The target is pyridoxamine 5'-phosphate oxidase from Bacteroidota.

Target sequence: MFKLYKKIFQPKTSNQMKWKELNSINDLETALKASHEQPVALFKHSTRCSVSLMAKKSVERFWDLDIDAYYLDLIAHRDVSNSIAEQLEVQHQSPQMVLVKDGKAIYNASHGSIDVDAMGELL

Starting minibinder sequence: DDESASLMYEHIYTLYLAVTTRLPPEKVAEFERVFEQIVDAPELDLDLVDELLDIAERLLPDLEPENAKEVSSMIGIMRRLARRIRRQ

In silico complex, binder last:
Amino acid sequence: MFKLYKKIFQPKTSNQMKWKELNSINDLETALKASHEQPVALFKHSTRCSVSLMAKKSVERFWDLDIDAYYLDLIAHRDVSNSIAEQLEVQHQSPQMVLVKDGKAIYNASHGSIDVDAMGELL
Amino acid sequence: DDESASLMYEHIYTLYLAVTTRLPPEKVAEFERVFEQIVDAPELDLDLVDELLDIAERLLPDLEPENAKEVSSMIGIMRRLARRIRRQ
């Protein structure tokens, strides 16, 4: 265990991904409107789920896309999570990444299938 | 790089807990041996990580369905991270 802690705790040297927050239905409407100018990414995260945290950290580590990414805490904002599923016609999953262009989902992946490189190929 | 290796070690620990707390000791002996080799190695050894993930995948049928889904997702995330690290 002690050896493992040494291997985990390293100084941070990389840039941090910038998340825009989805805290309300209005925030979602603004993001969907913005998707008509440039695609946007919506990431649904469960703060109570180890898989969701693993996925979030992996996305953050390797994010190299020149688009806005929006973060949803789906435990705190279930209404926004439901609205994403309804408006974009995607099945709710957690964690879930949805890439939106012109108000429509063009990429939808969840859990271990979320792939930043695959998203980049659609841009 | 050191940051990506640190993230992999975090994921290895998360997987370790998910597997070993949910199966009897006799079923996880091989998994624990490879885990210890990874921890004891002086640097992150991605071949050992692949071996650990292969073992975890073979254990999926022994897990309750919800736990198997969770572990399977962790394996997927970790395989993708390993591929990204190898490209560096």

All structures and binding outcomes here are computed, not measured.

Should the binder carry V to I at position 39 and M to K at position 74, its predicted affinity falls sharply. In the starting design, the first baseline, V39 rests against target K3 and L4, and M74 against target V51 and M54. The variant has no reliable pose. A charge on that hydrophobic patch is a likelier cause than isoleucine's extra carbon, though neither swap is tested alone.

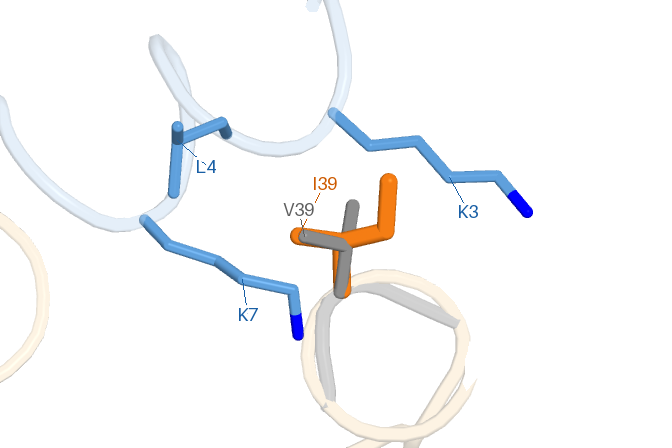
V to I at position 39 near target K3, L4 and K7, with the old side chain gray, the new one orange and target residues blue. Only one of the repeated predictions is pictured each time, with dashes for its possible hydrogen bonds; only those that persist from model to model count as bonds in the text.

Per the model, binding after E to Y at position 3 and I to Y at position 77 moves far below the baseline. Binder E3 hydrogen-bonds to target S14 and lies against R61, while binder I77 fits among target M54, A55 and G112. The variant cannot be placed with confidence. Lost hydrogen bonds or crowding by a ring at position 77 could each be responsible.

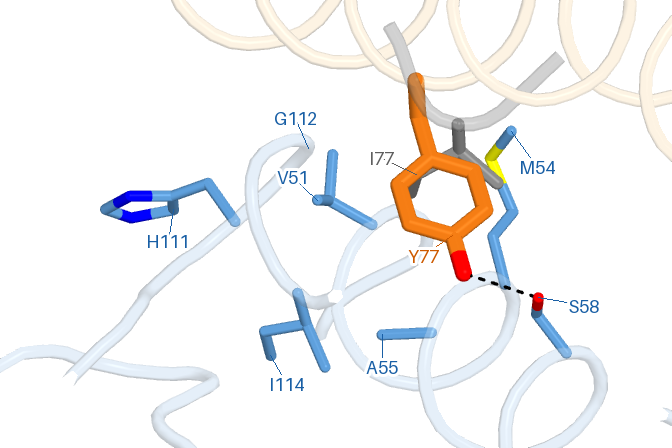
I to Y at position 77, beside target M54, A55 and G112.

The predicted result of L to Y at position 7 and R to Q at position 84 is a large setback. Baseline L7 lies along target K57 and R61, and baseline R84 contacts target F62 and forms a salt bridge with D117. No dependable complex emerges. Tyrosine may be too bulky and glutamine cannot form a salt bridge, but their effects are not separated.

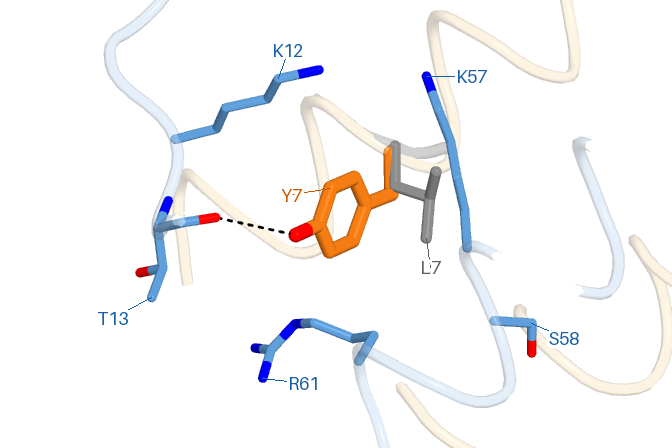
L to Y at position 7, beside target K57, S58 and R61.

With S to D at position 4 and S to E at position 6, the modelled interaction suffers badly. Binder position 4 trades a hydrogen bond to target R61 for a salt bridge. Binder S6 hydrogen-bonds to the backbone of target I8 and nestles against I8 and Q10, whereas glutamate only grazes that stretch. A short hydroxyl side chain may suit this close approach better than a long acid.

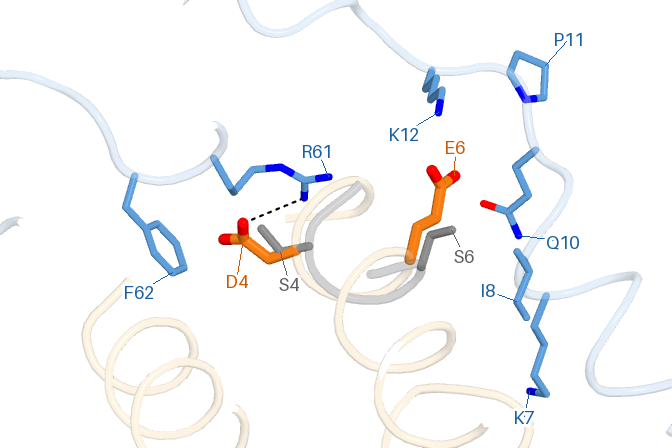
S to E at position 6 and S to D at position 4, with target I8, Q10 and R61.

The computed binding call for I to S at position 77 and R to Y at position 84 is a heavy loss. There is no trustworthy pose to inspect. Serine is probably too small and polar to replace isoleucine against target M54, A55 and G112, and tyrosine lacks the charge that pairs with target D117.

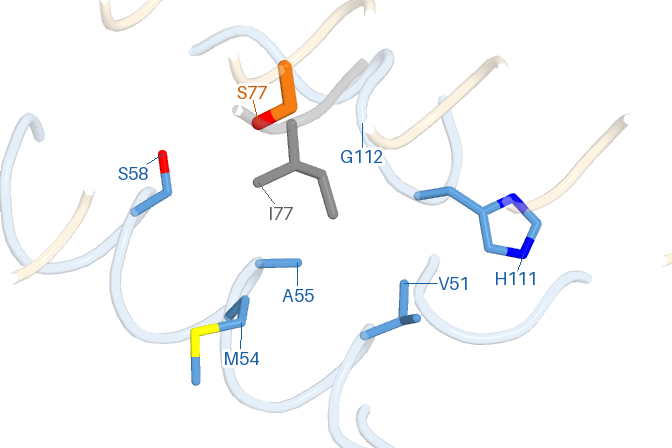
I to S at position 77, facing target M54, A55 and G112.

Should the binder carry D to E at position 2 and R to H at position 84, its expected affinity holds about steady, and the baseline stays. Either acid at position 2 only brushes target Q10. Histidine keeps contact with target F62 but loses D117. Elsewhere, binder Y9 gains a hydrogen bond to target K7 and binder E70 meets target V51, which may offset the missing salt bridge.

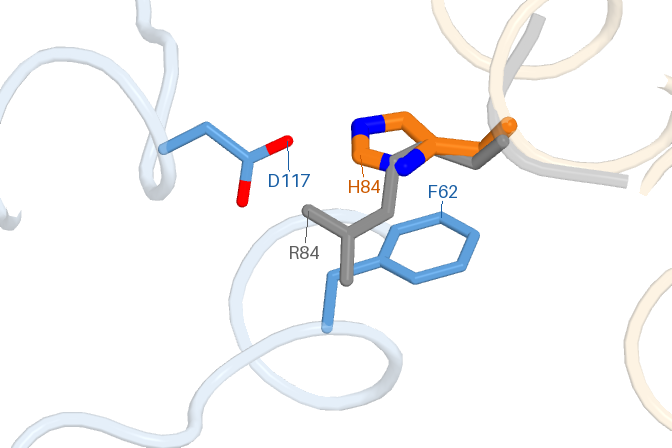
R to H at position 84, with target F62 and D117.

Per the model, binding after D to N at position 2 and R to K at position 84 moves upward, and this design becomes the baseline. Binder position 2 goes from skimming target Q10 to having no consistent contact. Lysine, like arginine, lies against target F62 and pairs with D117. The contacts do not explain the gain, and neither swap can take sole credit.

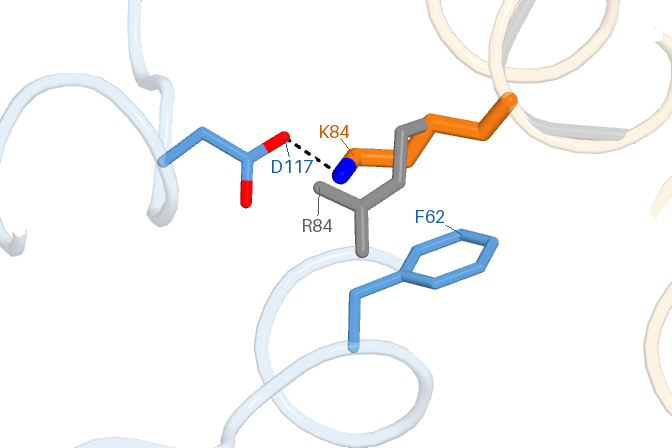
R to K at position 84, with target F62 and D117.

The predicted result of S to D at position 4 and E to D at position 70 is a setback. Binder D4 again forms a salt bridge with target R61, and D70 settles against target V51, which E70 hardly reaches. However, binder E3 loses its packing against R61. Both designs with D4 do worse, so the added acid may disturb the arrangement around that arginine.

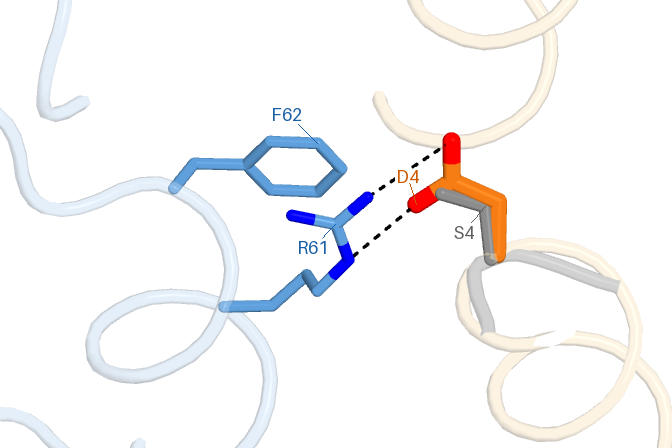
S to D at position 4, next to target R61 and F62.

With S to A at position 73 and R to Y at position 87, the modelled interaction is essentially unaffected, and neither swap is kept. Alanine retains serine's contact with target V51 and adds H111. Tyrosine gives up the salt bridge to target D117, and binder E3 loses a hydrogen bond to target S14. These changes may cancel, or each may matter little.

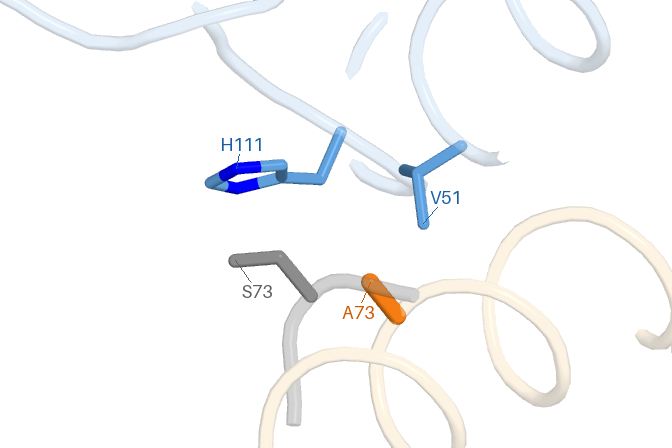
S to A at position 73, next to target V51 and H111.

The computed binding call for K to F at position 69 and L to V at position 81 is a large gain, and both swaps enter the baseline. Binder K69 has no stable partner, whereas F69 rests against target H111. Valine keeps leucine's contact with target F62, and binder K84 now also packs against target D117. An aromatic ring on histidine plausibly extends the interface, and the smaller valine may let its neighbours seat better, but their shares are unknown.

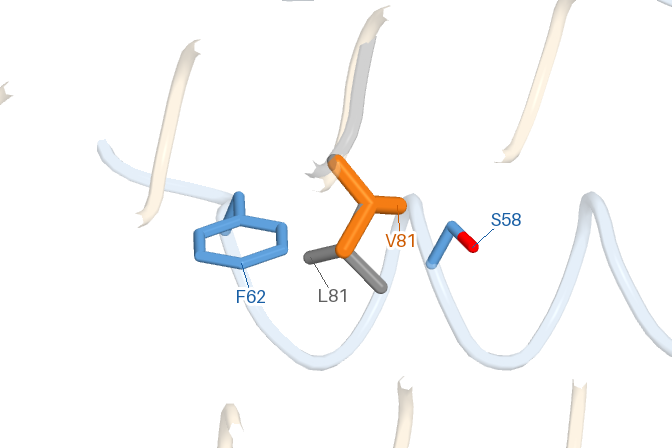
L to V at position 81, near target S58 and F62.

Should the binder carry L to W at position 7 and E to Q at position 10, its predicted affinity drops steeply. In the baseline, L7 lies along target K57 and R61, while E10 touches target I8 and pairs with K57. The variant yields no convincing pose. Removing the charge may hurt, and tryptophan, like tyrosine earlier, may overfill leucine's space.

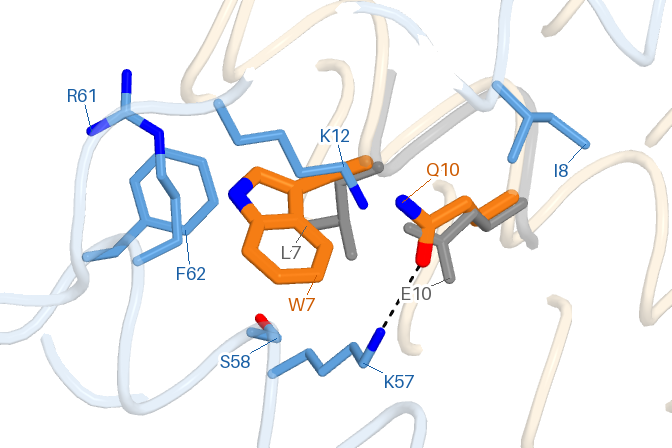
L to W at position 7 and E to Q at position 10, with target I8, K57 and R61.

Per the model, binding after S to Y at position 4 and I to W at position 38 moves sharply downward. Tyrosine leans on target R61 and F62 but lacks serine's hydrogen bond to R61. Binder I38 scarcely reaches target K7, whereas W38 contacts it and hydrogen-bonds to it through its own backbone. Binder L7 and Y13 gain packing, but S6 and E10 lose their hold on target I8, as does Y9 on target L4. The added bulk seems to shift the binder's first helix.

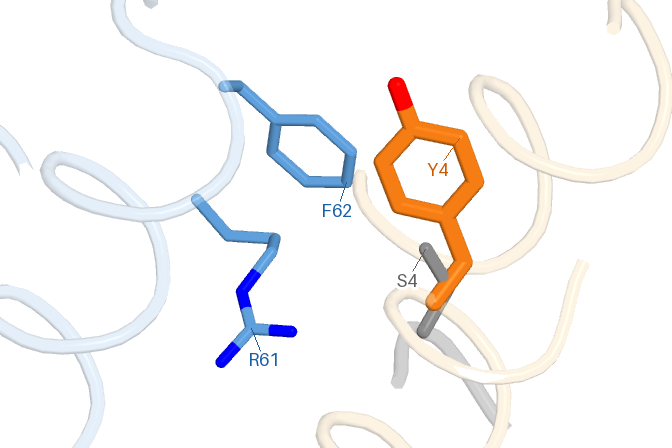
S to Y at position 4, next to target R61 and F62.

The predicted result of F to M at position 35 and M to W at position 74 is a major setback. Binder position 35 still meets target L4, and W74 adds target S50 to methionine's V51 and M54. Binder Y13, Y16 and E70 also gain contacts, while E3 loses its hydrogen bond to the backbone of target S14. The contacts do not readily explain so large a drop, though tryptophan may strain the fit.

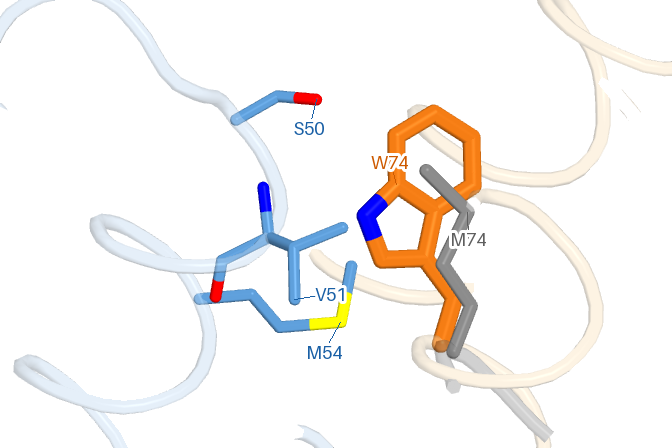
M to W at position 74, facing target S50, V51 and M54.

With E to L at position 3 and M to W at position 78, the modelled interaction suffers severely. Baseline E3 hydrogen-bonds to the target loop at T13 and S14 and forms a salt bridge with R61, while baseline M78 touches target M54. The variant's placement is uncertain. A leucine side chain can make none of those polar bonds, and tryptophan may crowd M54.

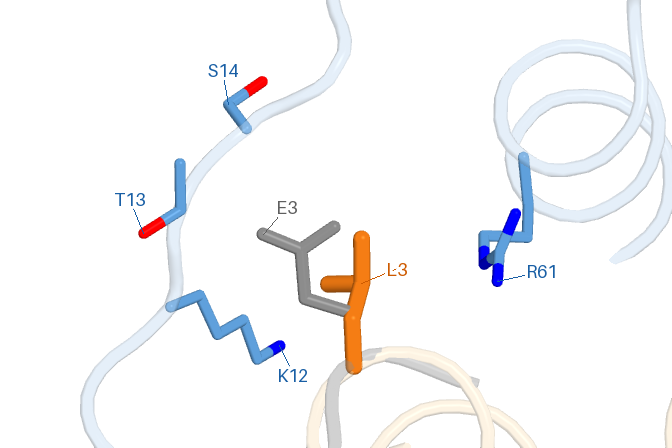
E to L at position 3, near target T13, S14 and R61.

The computed binding call for Y to F at position 9 and V to K at position 81 is a large loss. Baseline Y9 lies against target L4 and K7 and hydrogen-bonds to K7, and baseline V81 meets target F62. With no reliable pose, the cause is an inference: phenylalanine lacks the hydroxyl, and lysine brings charge to a hydrophobic contact.

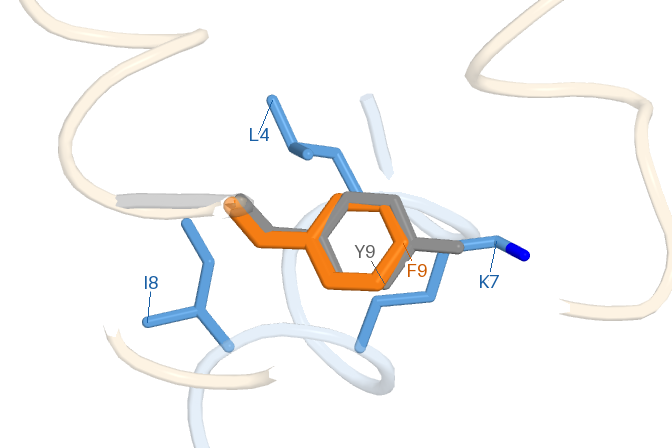
Y to F at position 9, near target L4, K7 and I8.

Should the binder carry Y to F at position 13 and I to L at position 77, its expected affinity stays about level, and the baseline is retained. Binder position 13 keeps target L4 but loses M1. Leucine covers target M54, A55 and G112 as isoleucine does, suggesting that a similar aliphatic shape suffices. Binder R80 gains contact with target S113 and loses a hydrogen bond to the backbone of I114.

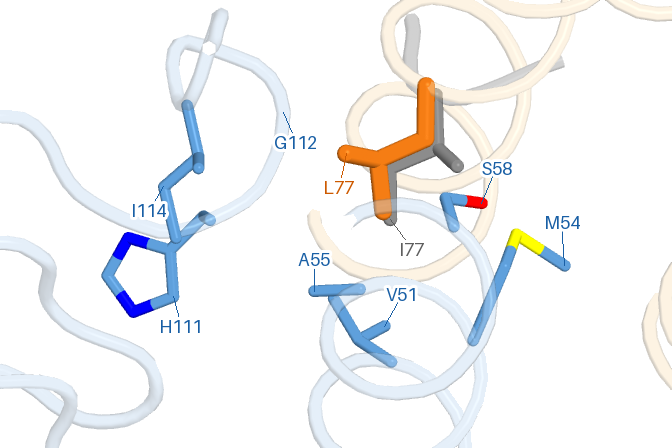
I to L at position 77, facing target M54, A55 and G112.

The best design overall carries D to N at position 2, K to F at position 69, L to V at position 81 and R to K at position 84. It has a confidently modelled interface and is predicted to bind far better than the start.

Final sequence: DNESASLMYEHIYTLYLAVTTRLPPEKVAEFERVFEQIVDAPELDLDLVDELLDIAERLLPDLEPENAFEVSSMIGIMRRVARKIRRQ

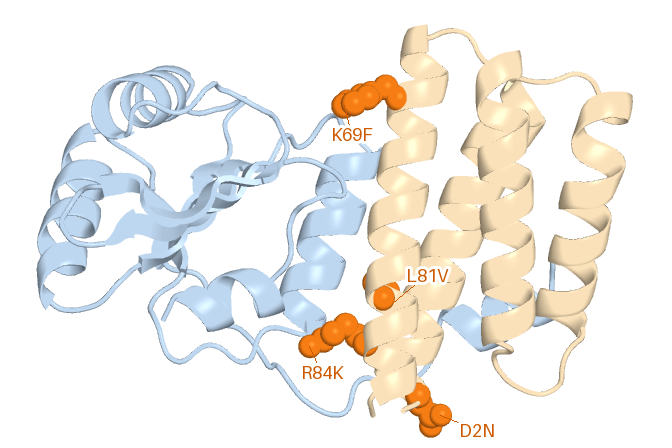
The whole final complex, with the target pale blue, the binder pale orange and side chains that differ from the start as orange spheres.

The predictions favor medium-sized hydrophobic side chains over target V51, M54 and A55: methionine at binder positions 74 and 78, and isoleucine or leucine at 77. On either side, they favor phenylalanine at 69 against target H111 together with valine at 81 against target F62. Binder R80 pairs with target D115 and binder K84 with target D117, although designs that lose the D117 salt bridge from either position 84 or 87 hold level.

Along the binder's first helix, the preferred pattern is glutamate at 3 and 10 for target R61 and K57, small serines at 4 and 6 for hydrogen bonds, leucine at 7, and aromatics at 9 and 13 over target L4, with tyrosine at 9 also bonding to target K7.

The predictions disfavor designs with large rings at binder positions 3, 4, 7, 38, 74, 77 or 78, lysine at 74 or 81, serine at 77, leucine at 3, or acids at 4 and 6. Every swap is tested with a partner, so these single-position preferences are inferences. Added contacts alone do not ensure better predicted binding, particularly when existing hydrogen bonds are lost.